The binder is a 114-residue nanobody (VHH), and its target is a DUF6306 domain-containing protein from a Desulfobacteraceae bacterium.

Target sequence: MSKIDTNTFLDFYNMLLEAERAGVTVLSEMNKQVGDQRLKPILEKFLRDEGVNCRILVSLIHDLNAEPSDKTGAFVDKIRALDNLDEKIQLLIRGQEWVARKIREFQSHLPAGSAFLFMDAIKVQHEENVDTLKKYFNR

Starting design: QVQLVESGGGLVQAEGSLRLSCLVSGDIFGFVSKGWYRQAPGKQREFVARIDPYDDTDYADSVRGRFTISKDNSKKTLYLQMGSLQPEDTAVYYCRLMGSKDYWGQGTQVTVSS

A model of the two together, with the target as the first chain:
């Protein structure tokens, strides 16, 4: 018997996919409104990366012979409810930390191979994004 | 294999408090929405409270302000703190995990006497 079933992997990938979709939406909206020359390229990079992460997660879900969720996480609404940029950046930091933490929690269940490597790469990417945003915020 | 075991139900006087627990066996706990539902005699099962993997909470209007949902990921345990209990809160309370599959506990009876 499998130690962990396909439904658990599917739920994990869909949770991340919904979160990354929310990130894409939030970053796209923020990029249209931000004029700060230091912040704009940071958010542009995050947007590109999270778009790629969505494609990776869709591919991993298809490898399970399942269909990806069509939902986008509620993070979009949380960001939209905030009035100022500093609050949005603080919430964005918490979102990046959350993704990295969720991958850390699940990572021991992933067999060695491409799924593990993709999840590790996404985790490290979010850890680095947290550092980048904190340095920007504390300038 | 995922199992949900509720506990903490019982008989309590009106205005009293109870804390329900739901112990989950399975690694899925931290990655899906989870919540409490209840069913009073002769009524349909109804939503009580939910917490999603992002720690956002939602409550039925009838319990908002009196009940608090929480969780402990390390113990794989979901909680419902119920305060200011009224006879109308009498029901069997069910734990639910809302993932790609739907998982339900067997329920725990809560009885609020006047």
């Amino acid at each position: 018997m499998s130690k962990i079933d396909t439904n658990t992997f599917l739920d994990f990938y869909n949770m991340l996919l919904e979160a990354e979709r929310a990130g894409v939406t939030v970053l796209s909206e923020m990029n249209k409104q931000v004029g700060d020359q230091r912040l704009k390229p940071i958010l542009e990079k995050f947007l590109r990366d999270e778009g790629v992460n969505c494609r990776i997660l869709v591919s991993l879900i298809h490898d399970l012979n399942a269909e990806p969720s069509d939902k986008t996480g509620a993070f979009v609404d949380k960001i939209r409810a905030l009035d100022n940029l500093d609050e949005k950046i603080q919430l964005l930091i918490r979102g990046q930390e959350w993704v990295a933490r969720k991958i850390r929690e699940f990572q021991s269940h992933l067999p060695a191979g491409s799924a593990f490597l993709f999840m590790d790469a996404i985790k490290v990417q979010h850890e680095e994004n947290v550092d980048t945003l904190k340095k920007y915020f504390n300038r | 294999q995922v199992q949900l075991v509720e506990s903490g139900g019982g008989l309590v006087q009106a205005e009293g408090s109870l804390r329900l627990s739901c112990l989950v066996s399975g690694d899925i706990f931290g990655f899906v929405s989870k919540g409490w539902y209840r069913q009073a005699p002769g009524k349909q099962r109804e939503f009580v409270a939910r917490i999603d993997p992002y720690d956002d909470t939602d409550y039925a209007d009838s319990v908002r302000g009196r009940f608090t949902i929480s969780k402990d990921n390390s113990k794989k345990t979901l909680y419902l703190q119920m305060g200011s209990l009224q006879p109308e809160d009498t029901a069997v309370y069910y734990c639910r995990l809302m993932g790609s599959k739907d998982y339900w506990g067997q329920g725990t009876q809560v009885t609020v006497s006047s």

Every structure and binding outcome here comes from computation rather than experiment. Residues are numbered sequentially along each chain, not by an antibody scheme.

The starting design sets all three CDR loops against a largely helical surface. In CDR1, Phe31 lies among the target's Phe12, Met15, Lys102 and Phe106, while Ile28 and Val32 meet its Asp11. In CDR2, Pro53 and Tyr54 cover the target's Met15 and Trp98, and Asp56 forms a salt bridge with its Lys78. In CDR3, Ser100 hydrogen-bonds to the target's Asn7 and Asp11.

## Lys101Arg

The binder's Lys101, in CDR3, rests against the target's Asn7. Bearing Lys101Arg, the binder is predicted to bind with essentially unchanged strength. Arginine makes the same contact, suggesting that either long, positive side chain serves. The starting design remains the current lead.

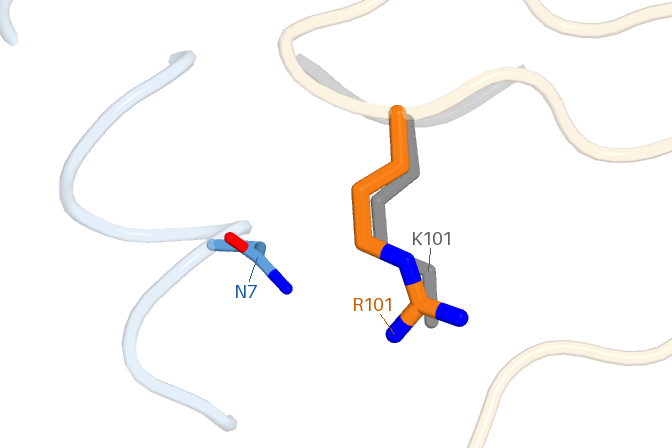
Lys101Arg beside the target's Asn7, with the old side chain in gray, the new one in orange and target residues in blue. Here and below, any dashes link polar atoms that lie close in one sampled model; the text goes by what most predictions agree on, which may be fewer bonds.

## Pro53Val

Pro53, in CDR2, contacts the target's Met15 and makes a backbone hydrogen bond to its Trp98. Carrying Pro53Val, the binder is predicted to bind better than the current lead. Valine keeps both interactions and also lies against Trp98, although the neighbouring Tyr54 loses its hydrogen bond to the Met15 backbone. The added nonpolar contact may explain the gain. This variant becomes the current lead.

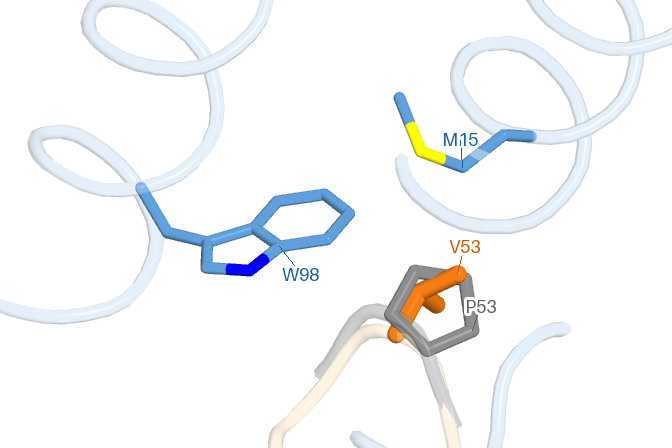
Pro53Val with the target's Met15 and Trp98.

## Tyr54Phe

The binder's Tyr54 now leans on the target's Trp98. Upon Tyr54Phe, the modelled complex forms less readily. Phenylalanine retains that contact, so the contacts do not explain the decline, though the missing hydroxyl may suit a partly exposed position. Tyrosine stays.

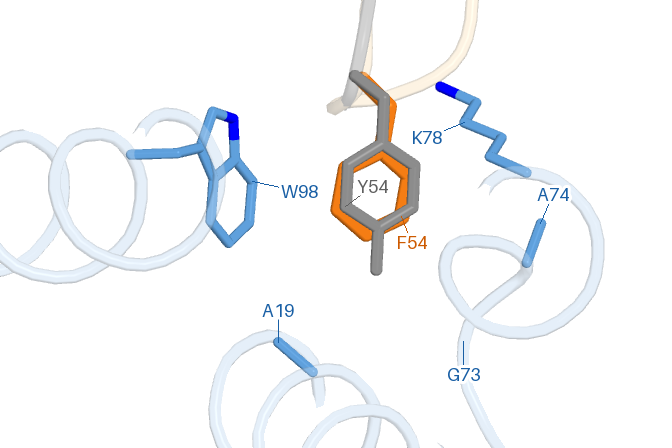
Tyr54Phe among the target's Ala19, Gly73, Ala74, Lys78 and Trp98.

## Phe31Tyr + Tyr54Phe

Phe31 touches the target's Phe12, Met15, Lys102, Glu105 and Phe106, and Tyr54 touches its Trp98. For Phe31Tyr + Tyr54Phe, the computed call is worse binding. Tyr31 trades Lys102 and Glu105 for Thr8 and Asp11, while Phe54 adds Ala19, Gly73 and a backbone hydrogen bond to Lys78. Val53 loses its hydrogen bond to Trp98. Since Tyr54Phe is unfavorable alone, the decline cannot be assigned to Tyr31. Neither swap is kept.

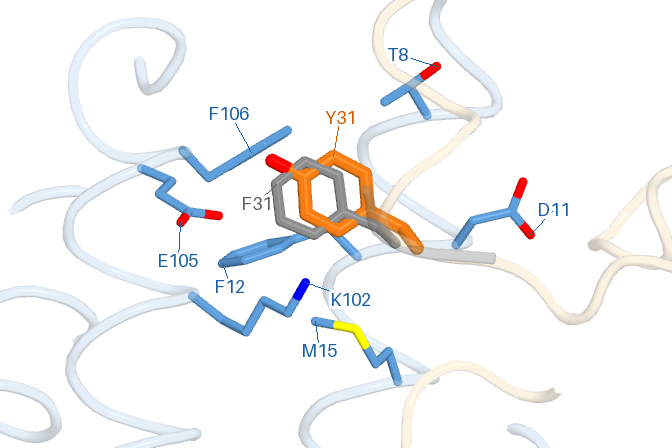
Phe31Tyr with the target's Thr8, Asp11, Phe12, Met15 and Phe106.

## Val32His

Val32, in CDR1, sits against the target's Asp11. Following Val32His, the complex shows greatly impaired predicted binding. Histidine still meets Asp11, but the pose shifts: the binder's Asp52 gains a salt bridge to the target's Lys78, while Phe31 leaves Lys102 and Glu105. The ring is probably too bulky for the space valine fills, and the swap is dropped.

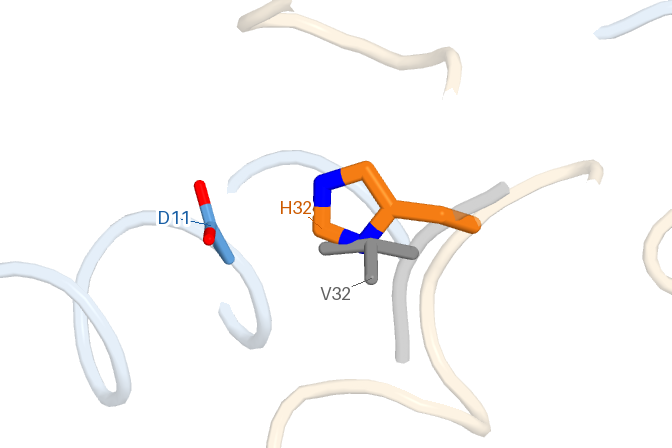
Val32His next to the target's Asp11.

## Tyr54Phe + Lys101Arg

Tyr54 and Lys101 contact the target's Trp98 and Asn7, respectively. The Tyr54Phe + Lys101Arg variant is expected to engage the target less strongly than the current lead does. Phe54 stays on Trp98, and Arg101 only grazes Asn7. The earlier single swaps point to Phe54 as the likelier cause. The current lead stands.

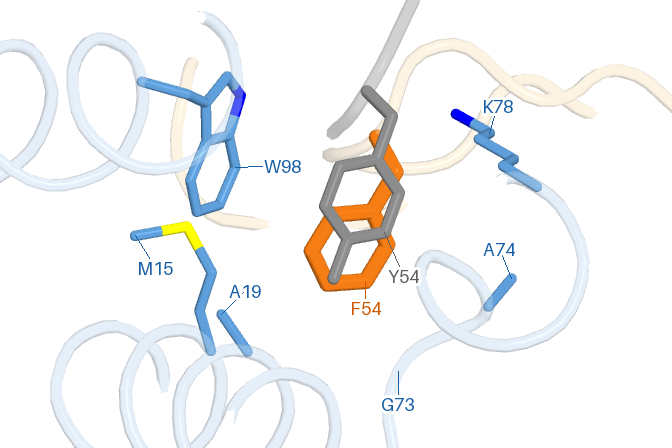
Tyr54Phe near the target's Met15, Gly73, Ala74, Lys78 and Trp98.

## Ile28Leu + Phe31Tyr

In CDR1, Ile28 meets the target's Asp11, and Phe31 occupies the patch around its Phe12, Met15 and Phe106. Bearing Ile28Leu + Phe31Tyr, the binder is predicted to bind less strongly. Leu28 moves from Asp11 to Thr8, and Tyr31 reaches Asp11 while giving up Lys102 and Glu105. Either rearrangement could be responsible, and the pair is set aside.

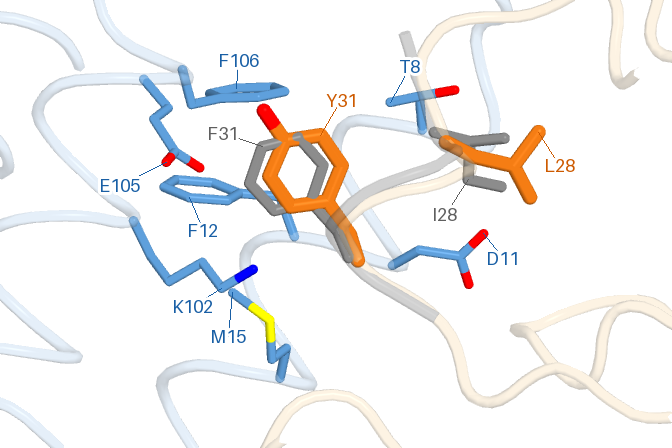
Ile28Leu + Phe31Tyr near the target's Thr8, Asp11, Phe12, Met15 and Phe106.

## Gly99Ile

Gly99, in CDR3, only brushes the target's Asp11. Carrying Gly99Ile, the binder is predicted to bind far worse than the current lead. It cannot be placed reliably on the target, so no new contacts can be described. A branched side chain may crowd Asp11 or disturb a loop shape that depends on glycine. Gly99 is retained.

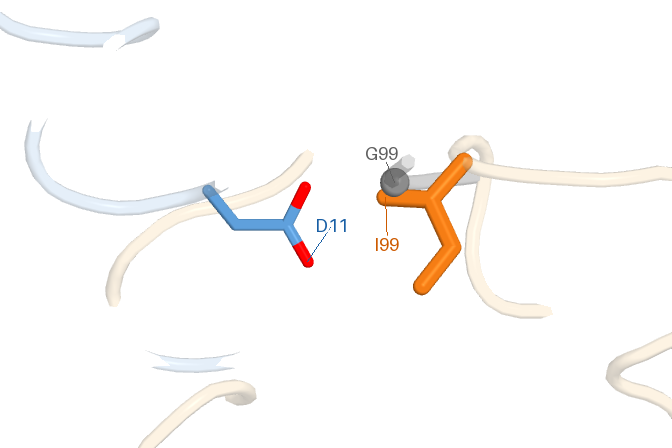
Gly99Ile laid onto the earlier design's pose, beside the target's Asp11.

## Gly30Asp + Gly99Ser

Gly30 makes a backbone hydrogen bond to the target's Lys102, and Gly99 lies at the edge of its Asp11. Upon Gly30Asp + Gly99Ser, the modelled complex forms less readily. Despite the opposite charges, Asp30 makes only marginal contact with Lys102, and the hydrogen bond disappears. Ser99 adds no firm contact. The lost bond or reduced loop flexibility could account for this, and both glycines stay.

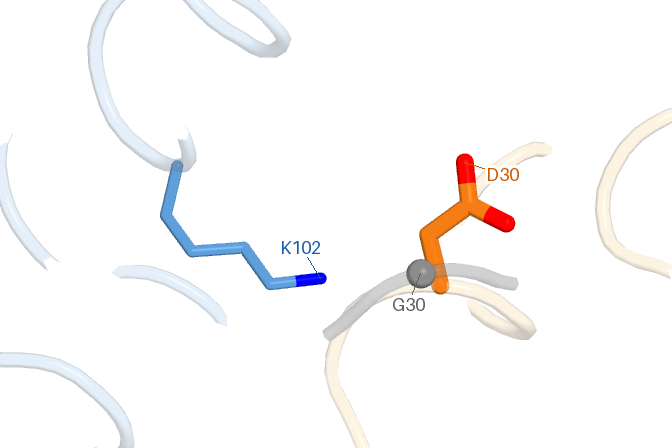
Gly30Asp near the target's Lys102.

## Phe31Gln + Val53Glu

Phe31 and Val53 both touch the target's Met15, the former also reaching Phe12 and Phe106, the latter Trp98. For Phe31Gln + Val53Glu, the computed call is much worse binding. No dependable binding arrangement emerges. Polar and charged groups probably make poor partners for this hydrophobic surface, although their separate costs are unknown. The current lead is unchanged.

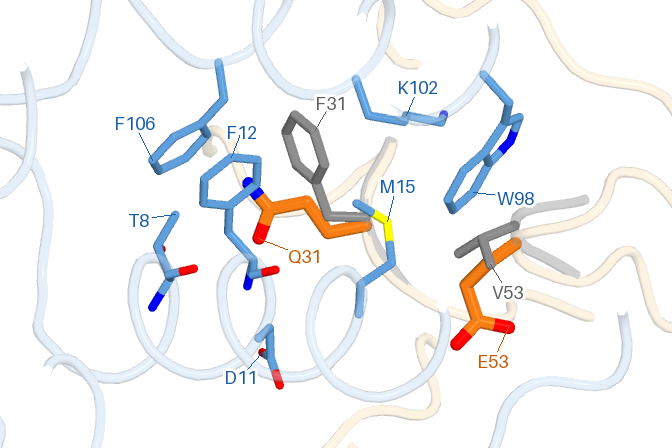
Phe31Gln + Val53Glu laid onto the earlier design's pose, near the target's Phe12, Met15, Trp98 and Phe106.

## Phe31Leu + Gly99Pro

Phe31 lies against the target's Phe12, Met15 and Phe106, whereas Gly99 scarcely reaches its Asp11. Following Phe31Leu + Gly99Pro, predicted binding is severely impaired. The binder's position is again uncertain. Leucine offers less surface than an aromatic ring, and proline restricts the backbone where isoleucine already fares badly, so either may contribute. Both swaps are discarded.

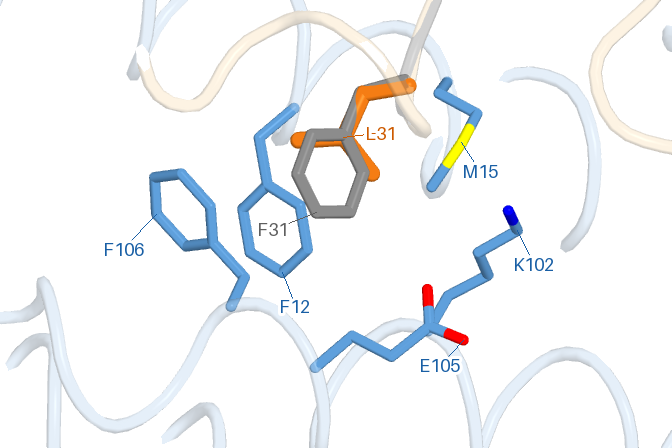
Phe31Leu laid onto the earlier design's pose, among the target's Phe12, Met15, Lys102, Glu105 and Phe106.

## Phe31Ser + Ser100Arg

Phe31 spans the target's Phe12 and Phe106. Ser100 touches its Leu10 and hydrogen-bonds to Asp11 through both side chain and backbone. The Phe31Ser + Ser100Arg variant is expected to engage the target less strongly than the current lead does. Ser31 meets Asp11, Phe12 and Met15 but loses Lys102, Glu105 and Phe106. Arg100 keeps the backbone bond, yet loses the side-chain bond and forms no salt bridge. Both losses plausibly matter, and neither swap is adopted.

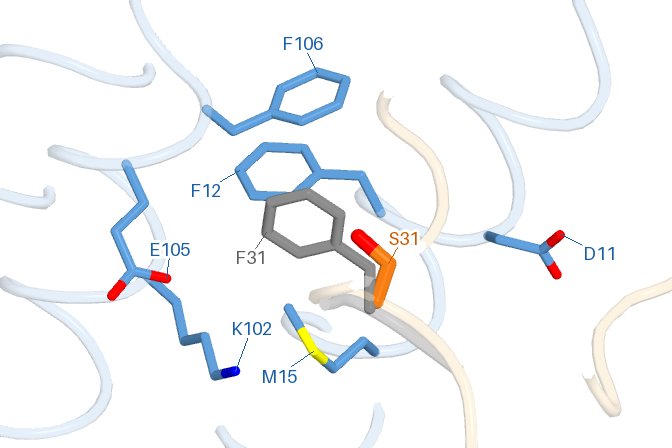
Phe31Ser with the target's Asp11, Phe12, Met15, Lys102, Glu105 and Phe106.

## Ile28Thr + Phe31Tyr

Ile28 rests on the target's Asp11, and Phe31 extends from its Phe12 and Met15 to Lys102, Glu105 and Phe106. Bearing Ile28Thr + Phe31Tyr, the binder is predicted to bind more strongly.

Thr28 contacts Thr8 and hydrogen-bonds to Asp11. Tyr31 holds Phe12, Met15 and Phe106 while exchanging Lys102 and Glu105 for Thr8 and Asp11. Elsewhere, Tyr54 gains the target's Gly73, Asp27 leaves its His109, and the backbone bonds from Gly30 and Val53 are lost.

This variant differs from Ile28Leu + Phe31Tyr only at position 28, so threonine outperforms leucine there, probably because its hydroxyl suits the Asp11 carboxylate. Whether Tyr31 itself helps is unresolved. Both swaps enter the current lead.

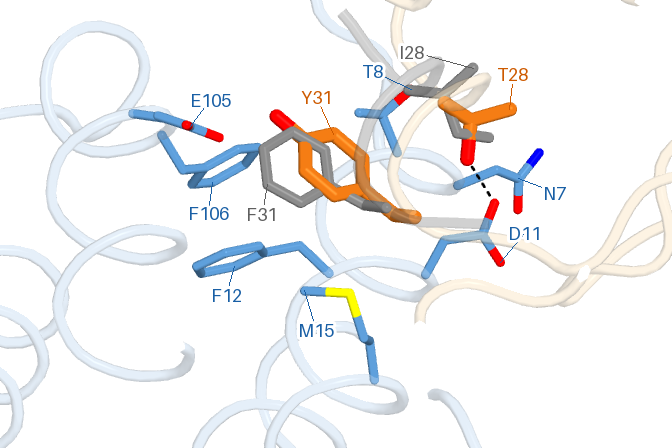
Ile28Thr + Phe31Tyr with the target's Thr8, Asp11, Phe12, Met15 and Phe106.

## Gly30Asp

Gly30 now makes only glancing contact with the target's Met15 and Lys102. Carrying Gly30Asp, the binder is predicted to bind much like the current lead. Aspartate is equally peripheral, and there is no longer a backbone hydrogen bond to lose, which may explain the tolerance. The swap is not carried forward.

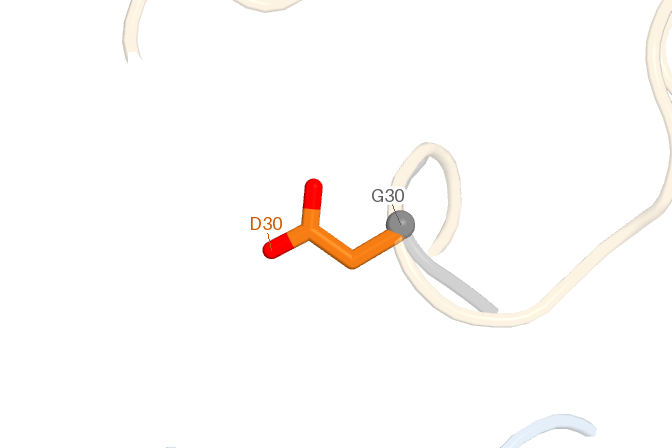
Gly30Asp, with no target residue close enough to be drawn.

## Val53Pro + Lys101Arg

Val53 covers the target's Met15 and Trp98, and Lys101 meets its Asn7. Upon Val53Pro + Lys101Arg, the modelled complex forms about as readily. Arg101 keeps Asn7, while Pro53 touches only Met15. Tyr54 leaves the target's Gly73 and Ala74 to lie against Met15, hydrogen-bonding to that residue's backbone and to Glu18. These gains and losses appear to balance, and the current lead stays.

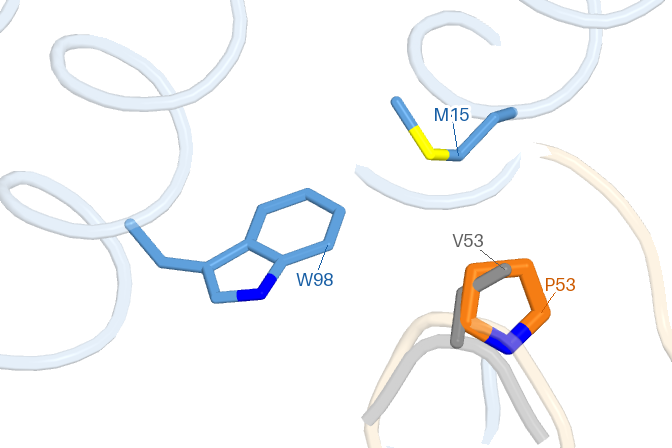
Val53Pro with the target's Met15 and Trp98.

## Val53Pro

Here only Val53, which bridges the target's Met15 and Trp98, is changed. For Val53Pro, the computed call is no appreciable difference in binding. Tyr54 rearranges in the same way, so that shift does not require Arg101. Valine's earlier advantage seems to depend on context, perhaps because proline now comes with a Tyr54 bond to the target's Glu18. Val53 is kept.

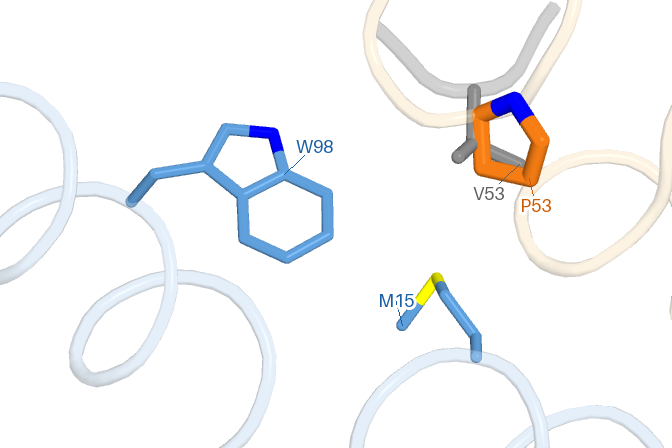
Val53Pro beside the target's Met15 and Trp98.

## Val53Phe

Val53 again starts in contact with the target's Met15 and Trp98. Following Val53Phe, the complex shows impaired predicted binding. Phenylalanine touches the same residues, but Tyr54 loses the target's Ala74. The larger ring may displace its neighbour without gaining a partner, and the swap is rejected.

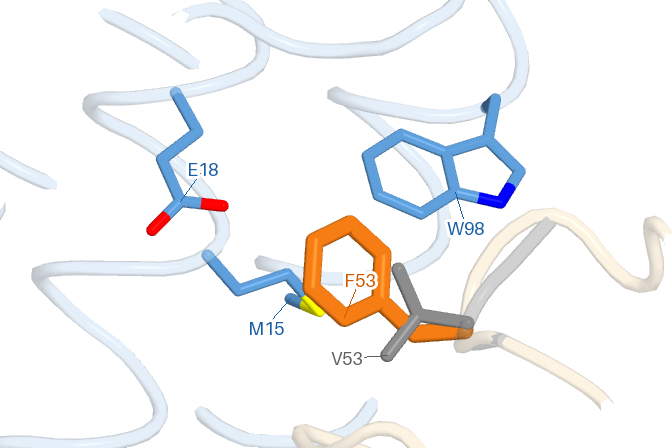
Val53Phe near the target's Met15, Glu18 and Trp98.

## Met98Glu

The binder's Met98, in CDR3, has no persistent contact with the target. The Met98Glu variant is expected to engage the target about as strongly as the current lead does. Glutamate also finds no steady partner, which probably explains why the charge is tolerated, although Tyr54 loses the target's Gly73 and Ala74. Methionine stays.

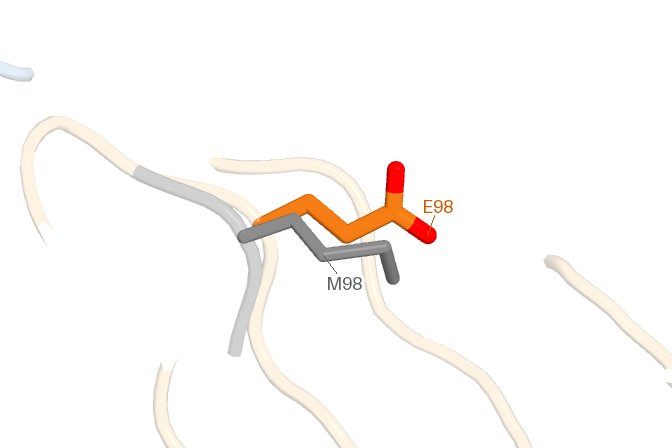
Met98Glu, with no target residue near enough to be drawn.

## The resulting design and the target's preferences

The best design overall carries Ile28Thr + Phe31Tyr + Pro53Val. It is predicted to bind far better than the starting design, with moderate confidence in the modelled interface.

Final design: QVQLVESGGGLVQAEGSLRLSCLVSGDTFGYVSKGWYRQAPGKQREFVARIDVYDDTDYADSVRGRFTISKDNSKKTLYLQMGSLQPEDTAVYYCRLMGSKDYWGQGTQVTVSS

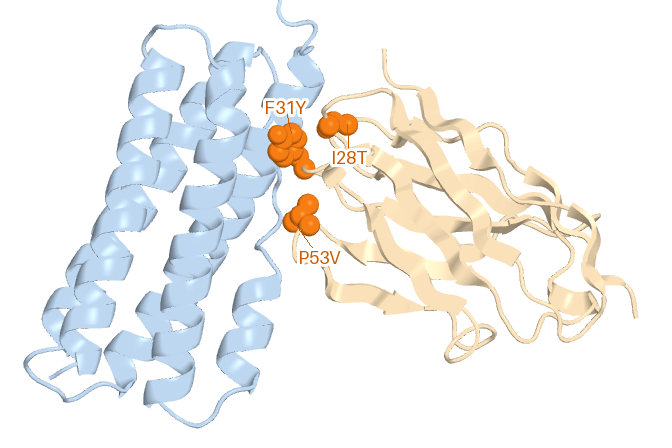
The whole final complex, with the target in pale blue, the binder in pale orange and side chains that differ from the start as orange spheres.

The predictions favor a binder that covers the target's hydrophobic patch and offers small hydroxyl-bearing side chains to its Asp11. An aromatic residue at binder position 31 suits Phe12, Met15 and Phe106. A compact nonpolar residue at 53, valine or in the later context proline, suits Met15 and Trp98, with tyrosine preferred to phenylalanine at 54. Thr28 and Ser100 supply the hydrogen bonds to Asp11, and the Asp56 salt bridge to the target's Lys78 persists, though its contribution is untested.

The predictions also favor keeping Val32 and Gly99 small and avoiding a bulky ring at 53. Non-aromatic residues at 31, glutamate at 53 and arginine at 100 fare poorly, though only in paired swaps. At the margins, Asp30, Glu98 and Arg101 are tolerated in the final design's setting, but bring no predicted gain.